Scientist: The target is the transcription modulator YdgT from Klebsiella pneumoniae: MTVLDYLLKFRKISSLESLEKLFDHLNYSLTDTQELVNMYRAADHRRAELVSGGKLFDVGQVPKSVWRFVQ

The starting nanobody, numbered sequentially along its chain, is: QVQLQESGGGLEQAGDSLRLSCAASGLTSRIYGMGWFRQAPGKEREFVAYINLKNGLTYYTNSVKGRFTISRDNAKNTVYLQMNSLKPEDTAVYYCARILLASYSEDPDDYDYWGQGTQVTVSS

Predicted starting complex, target first:
Amino acid sequence: MTVLDYLLKFRKISSLESLEKLFDHLNYSLTDTQELVNMYRAADHRRAELVSGGKLFDVGQVPKSVWRFVQ
Amino acid sequence: QVQLQESGGGLEQAGDSLRLSCAASGLTSRIYGMGWFRQAPGKEREFVAYINLKNGLTYYTNSVKGRFTISRDNAKNTVYLQMNSLKPEDTAVYYCARILLASYSEDPDDYDYWGQGTQVTVSS
């Protein structure tokens, strides 16, 4: 799955708590390195969206200033 | 909350080896990865190595590939940098840092907790 494919899965989630549960599940169940890399990028992207009041960003378009508010 | 403590620095001769340690202590938040950076006098802090604490993936700057190895001890929240075949150009203060995001980054601005640094000096 691509970064975008994982992001679309994470966009069904509206809270950081639920996102972290799905992230932890995928981190346990995925074994392929490229899948983990893609999933991690999408999770970081969705974390940025959720801390920005749910604002949606295109892949690669999260402002750098937003990343400092991700926890 | 998170405190990082580097150790193992010192004076070495070219061709020698040295192992640095970075112990994380204090209250833990979610930690995805750790990096090593170094800063030589008059230069900016540069990326050396990264390890993902969940999946074990590693990345290295080109000048240290094949000579340095980053590793982890999951039980101790400790990361190591094994530095083999040391060169005078490896002389720097070495810092460990905790990455803010889950994804790999070489940008020091993506790291939110830093150790105080440990000096490594390599004489020719």

Colleague: All structures and binding effects here are computational predictions, not experimental observations.

Scientist: What does N55S/D107W do to the nanobody?

Colleague: The calculation sees little difference, so the start remains the running best. In CDR2, N55 only grazes target L36 and Y40, whereas serine hydrogen-bonds to Y40. In CDR3, tryptophan forfeits D107's salt bridge to target K64, and binder R30 also loses its bridge to target D24. Gain and losses may cancel.

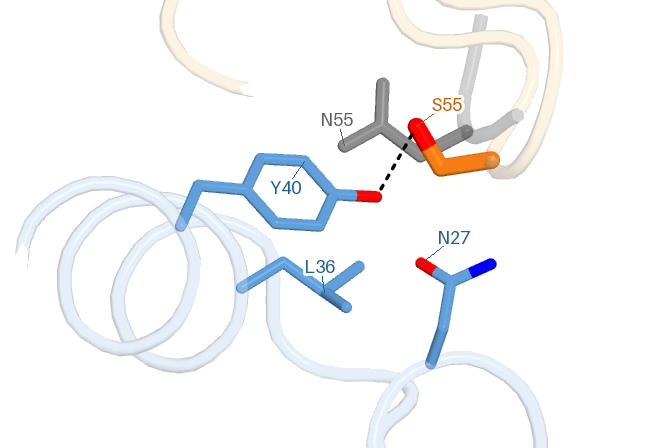
N55S beside target N27, L36 and Y40, with the old side chain gray, the new one orange and target residues blue. These views use one predicted model apiece and draw its polar contacts as dashes; only those that persist from model to model count as bonds in the text.

Scientist: And N55S/S103Q?

Colleague: It outperforms the start in silico and becomes the running best. Like serine, Q103 in CDR3 hydrogen-bonds to target D44 through backbone and side chain. It gives up a bond to the target's R41 backbone but lies against Y40, R41 and D44. Binder S55 makes only slight contact and R30 again loses its D24 bridge, so glutamine's greater reach is the likelier, though unproven, explanation.

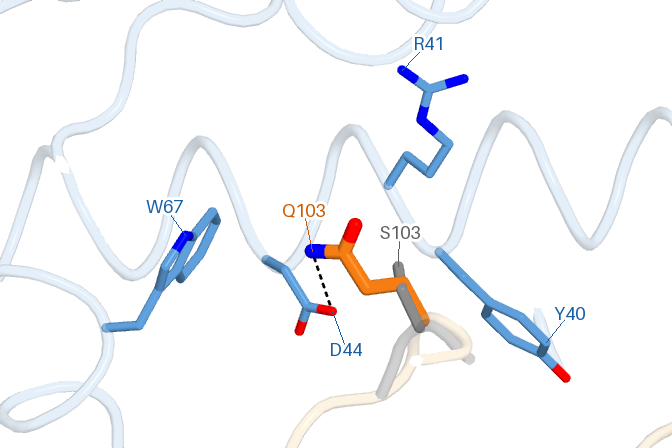
S103Q with target Y40, R41, D44 and W67.

Scientist: How does Y32M/Y59Q/A102I fare?

Colleague: It is strongly disfavored by the calculation, with no reliable binding arrangement. Beforehand, Y32 in CDR1 rests on target F23, and Y59 in CDR2 skims target V37. Binder A102 nestles against target F23 and Y40, its backbone bonded to D44. Isoleucine may crowd that spot, though losing an aromatic ring could also matter.

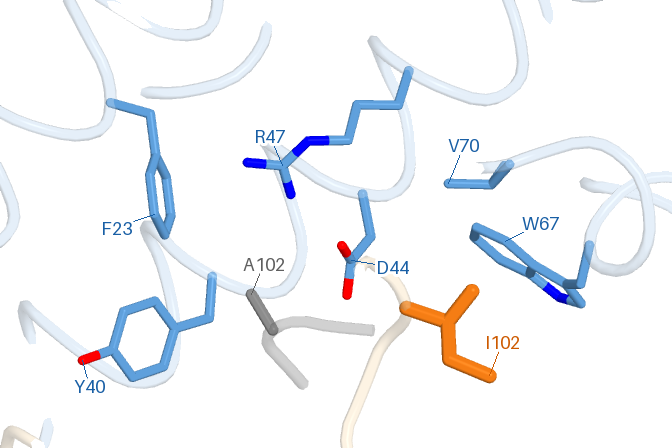
A102I laid onto the earlier design's pose, near target F23, Y40 and D44.

Scientist: What about L57I/I99S/D109E/D110T?

Colleague: This candidate is predicted to boost binding, and all four substitutions carry forward. I57 in CDR2 adds target L36 to leucine's contact with T33. In CDR3, the longer E109 reaches a salt bridge with target R68, T110 trades a bridge to target K64 for contact with W67, and position 99 still has no steady partner. Elsewhere, binder R30 regains target D24 and binder N52 hydrogen-bonds to target Y40. No single change can claim the credit.

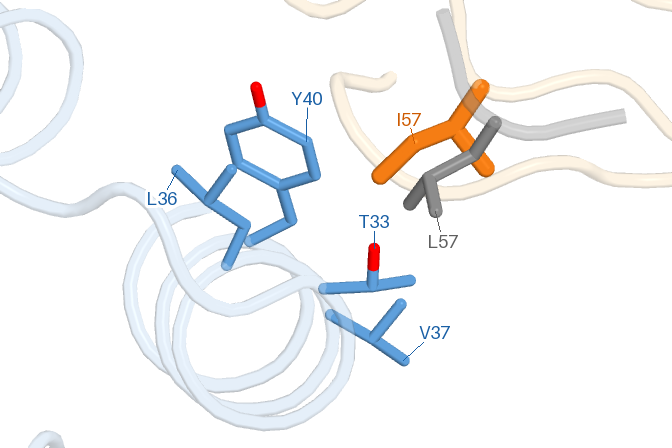
L57I with target T33, L36, V37 and Y40.

Scientist: What happens with R30T/S55R/Y59W/E109M?

Colleague: It underperforms badly in silico. Binder R30 loses its salt bridges to target E20 and D24, and E109 its bridge to target R68. R55 swaps serine's hold on target Y40 for bonds to the N27 and L30 backbone, while W59 still just skims target V37. Binder K54, I57 and Q103 lose contacts too, so the arginine's new bonds apparently cannot compensate.

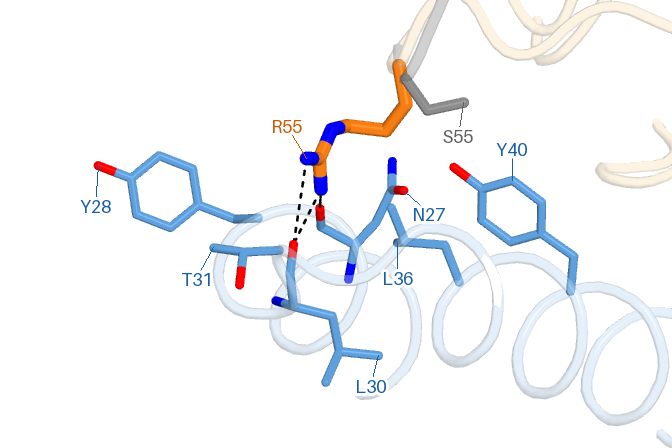
S55R near target N27, L30, L36 and Y40.

Scientist: And Y59F/L101Y?

Colleague: Predicted binding diminishes sharply. L101 in CDR3 sits against target D44 and W67; tyrosine keeps both, adds V70 and hydrogen-bonds to the W67 backbone. Binder K54 also gains a salt bridge to target D24. But F59 has no steady contact, and binder S55 and T110 stop resting on target Y40 and W67. The larger ring may shift the loops, although the contacts don't clearly explain so large a drop.

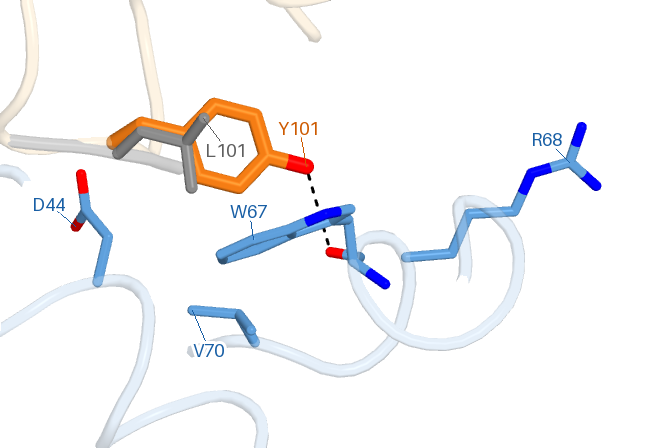
L101Y with target D44, W67, R68 and V70.

Scientist: What does M34L do alone?

Colleague: The calculation favors it, and it joins the running best. Neither side chain at this CDR1 position steadily touches the target, so contacts offer no explanation. This position usually faces a nanobody's core, where leucine might support the loop better.

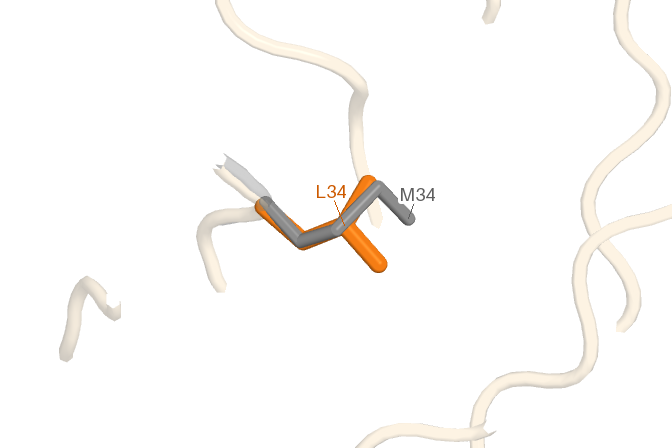
M34L, with no target residue close enough to be drawn.

Scientist: How about N52V/L101V?

Colleague: The pair is heavily disfavored by the calculation, which finds no convincing complex. In CDR2, valine cannot reproduce N52's side-chain hydrogen bond to target Y40. At binder position 101, it is shorter than leucine and may fall short of target D44 and W67. Either could contribute.

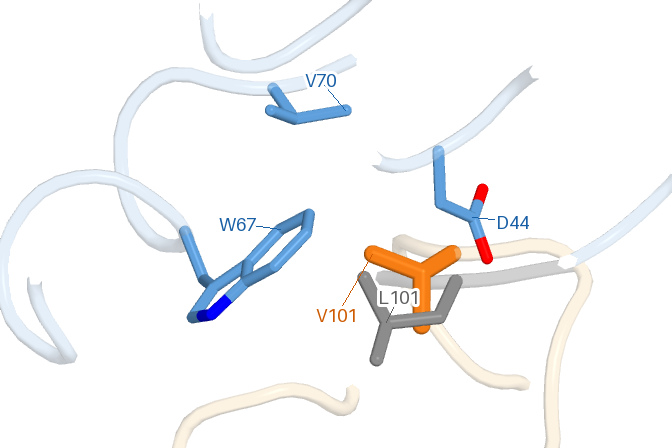
L101V with target D44, W67 and V70.

Scientist: What comes of Y59I/R98E/L100I/L101G?

Colleague: It falls far behind in silico, and its placement is uncertain. In the running best, CDR3's R98 and L100 both touch target Q71, L100 also through a backbone hydrogen bond, while Y59 only brushes target V37. Reversing the charge at 98 and removing the side chain that meets target D44 and W67 at 101 are both plausible causes.

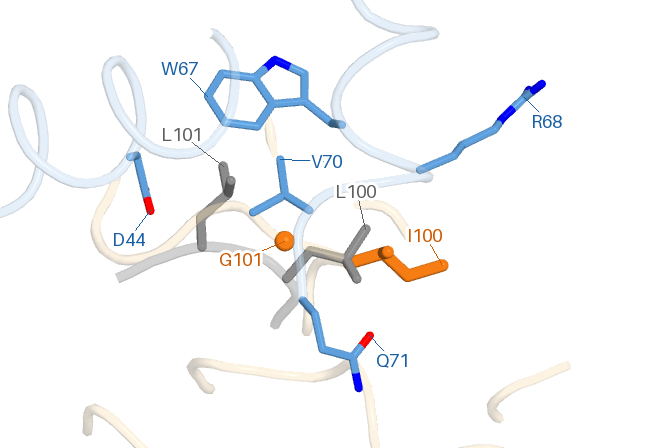
L100I/L101G near target D44, W67, R68, V70 and Q71.

Scientist: And I57Q/L101Y?

Colleague: Binding is predicted to diminish greatly, with no dependable fit. Polar glutamine replaces an isoleucine resting on target T33 and L36, and tyrosine again replaces the leucine beside target D44 and W67. Both L101Y candidates do poorly, which casts suspicion on tyrosine, though neither tests it alone.

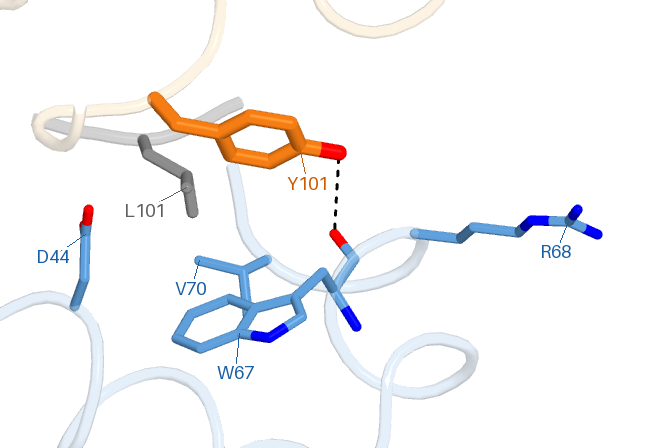
L101Y beside target D44, W67, R68 and V70.

Scientist: Where does S55N/Q103G land?

Colleague: Far below the running best, by the calculation. N55 still hydrogen-bonds to target Y40 but no longer lies against it. G103 retains only the backbone bond to target D44, losing glutamine's side-chain bond and its fit against Y40, R41 and D44. Binder R30, Y32 and N52 shed contacts too, suggesting that glutamine helps seat the wider interface.

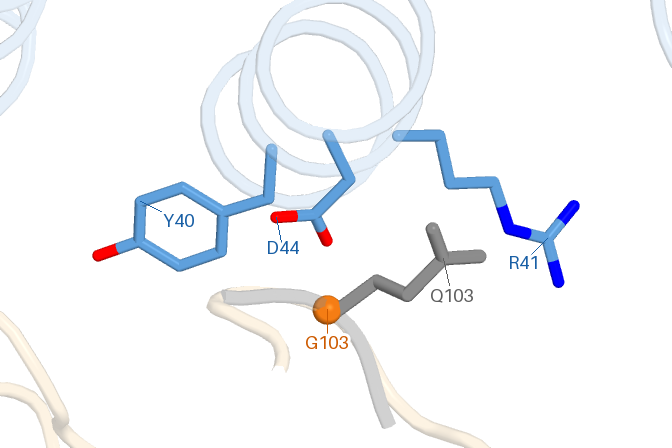
Q103G with target Y40, R41 and D44.

Scientist: What about Y59L/L100A/L101F/D107E?

Colleague: It underperforms severely in silico and yields no trustworthy complex. Alanine shrinks the side chain next to target Q71, and phenylalanine puts a rigid ring beside target D44 and W67. Those seem riskier than altering Y59's faint contact with target V37 or lengthening the acid paired with target K64, but the effects can't be separated.

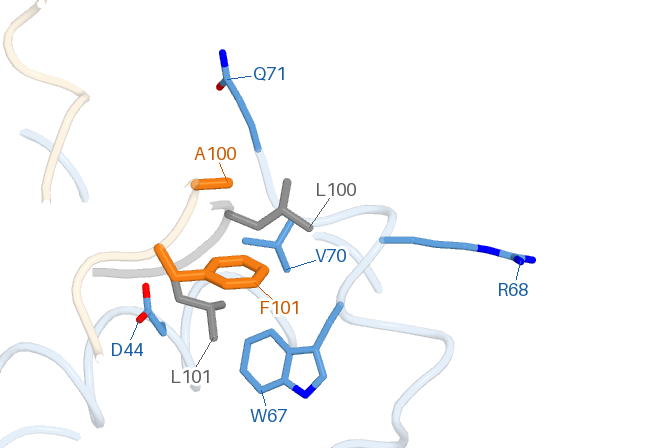
L100A/L101F near target D44, W67, R68, V70 and Q71.

Scientist: And L101I/A102G?

Colleague: The calculation strongly disfavors this too, and cannot place the nanobody with confidence. Isoleucine branches closer to the backbone than leucine, which may spoil the fit against target D44 and W67. Glycine removes the methyl touching target F23 and Y40 and could loosen the backbone bonded to D44.

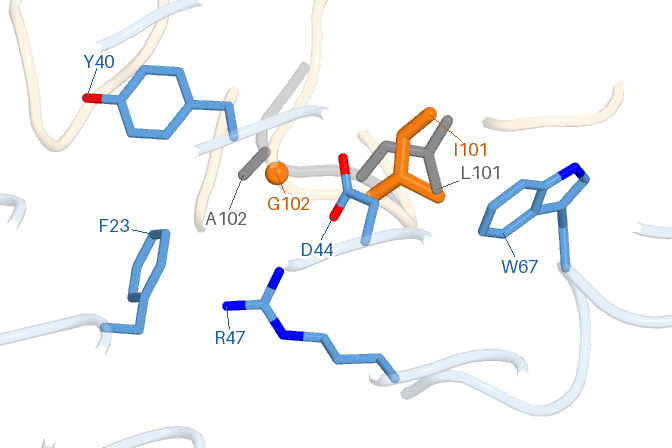
L101I/A102G laid onto the earlier design's pose, near target F23, Y40, D44 and W67.

Scientist: How does N52Y/L100M do?

Colleague: It is predicted to boost binding and takes over as the running best. Y52 exchanges a hydrogen bond to target Y40 for broader contact with V37 and Y40, surfaces that suit a ring. M100 loses the backbone bond to target Q71 and only brushes its surroundings. Binder K54 gains bonds to the target's N27 and Y28 backbone. Binder Y32 gains target Y40 but loses bonds to E20 and R47, and R30 slips off target E20. The improvement plausibly comes from CDR2.

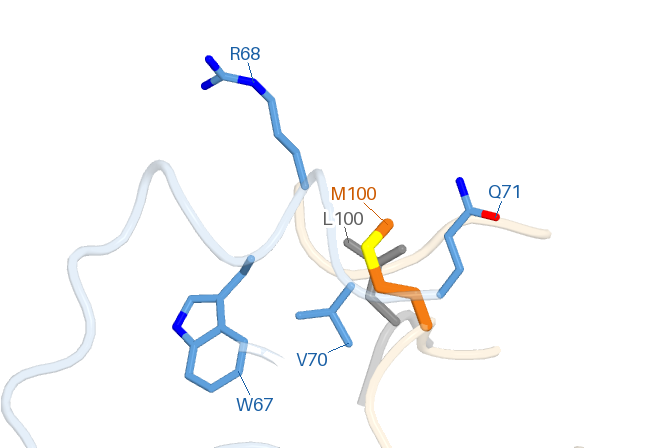
L100M with target W67, R68, V70 and Q71.

Scientist: What if the candidate is Y52N/S55N?

Colleague: It underperforms in silico. N52 hardly reaches target Y40, and N55 trades serine's contact with target T33 for a hydrogen bond to Y40. Binder R30 and Q103 regain target E20 and Y40, respectively, but binder Y32 leaves Y40 and K54 loses its bonds to the target backbone. That fits a role for Y52 in positioning CDR2, though position 55 changes as well.

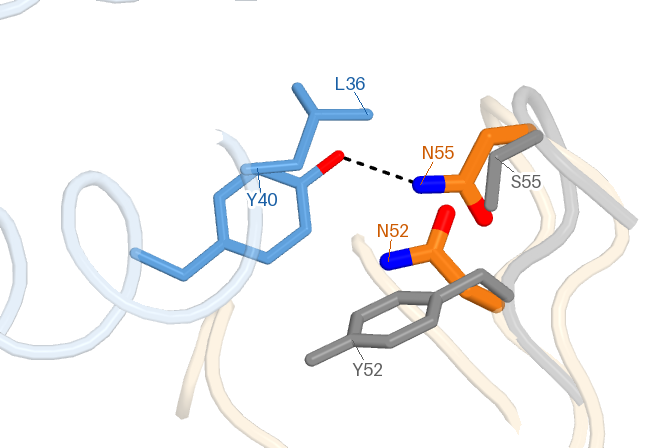
Y52N/S55N near target L36 and Y40, with the old binder laid onto the new pose.

Scientist: And R30Q/Y32F/M100F?

Colleague: It is favored by the calculation and is kept. F100 rests against target W67, R68 and Q71, which methionine only grazes, so a broad ring probably suits this surface. F32 preserves contact with target F23 and Y40 without a hydroxyl. Q30 has no steady partner, but R30 by now merely skims target Q71.

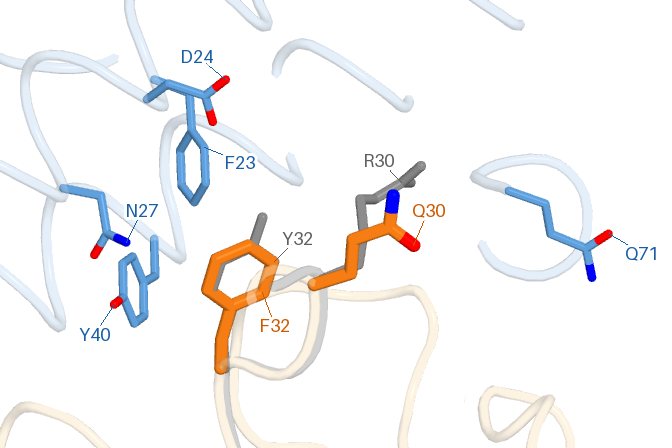
R30Q/Y32F near target F23, D24, N27, Y40 and Q71.

Scientist: Which design is best overall?

Colleague: That last candidate, which far outperforms the start in silico and has a confidently predicted interface: QVQLQESGGGLEQAGDSLRLSCAASGLTSQIFGLGWFRQAPGKEREFVAYIYLKSGITYYTNSVKGRFTISRDNAKNTVYLQMNSLKPEDTAVYYCARSFLAQYSEDPETYDYWGQGTQVTVSS

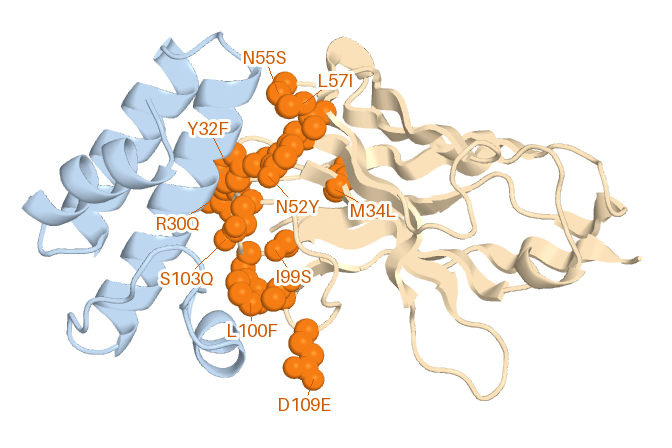
The final complex, with the target pale blue, the binder pale orange and side chains that differ from the start as orange spheres.

Scientist: So what does YdgT want from a binder?

Colleague: The predictions favor close-fitting, largely nonpolar contact around a hydrogen-bonded anchor at target D44. In CDR3, that means an aromatic F100 against target W67 and R68, L101 against D44, W67 and V70, a small A102 beside F23 and Y40, and Q103 bonding to D44 through both backbone and side chain.

They also favor rings at binder positions 32 and 52, both touching target Y40, with a small S55 and a nonpolar I57 against target T33. Binder K54 supplies hydrogen bonds to the target backbone at N27, Y28 and L30, and leucine is preferred at binder position 34, away from the interface. The early salt bridges are absent from the final interface and appear dispensable.

The calculations argue against replacing binder L101, resizing A102 or stripping the side chain from Q103. Every candidate altering Y59 also does poorly, despite its faint contact. All those substitutions come with others, so each warning is an inference.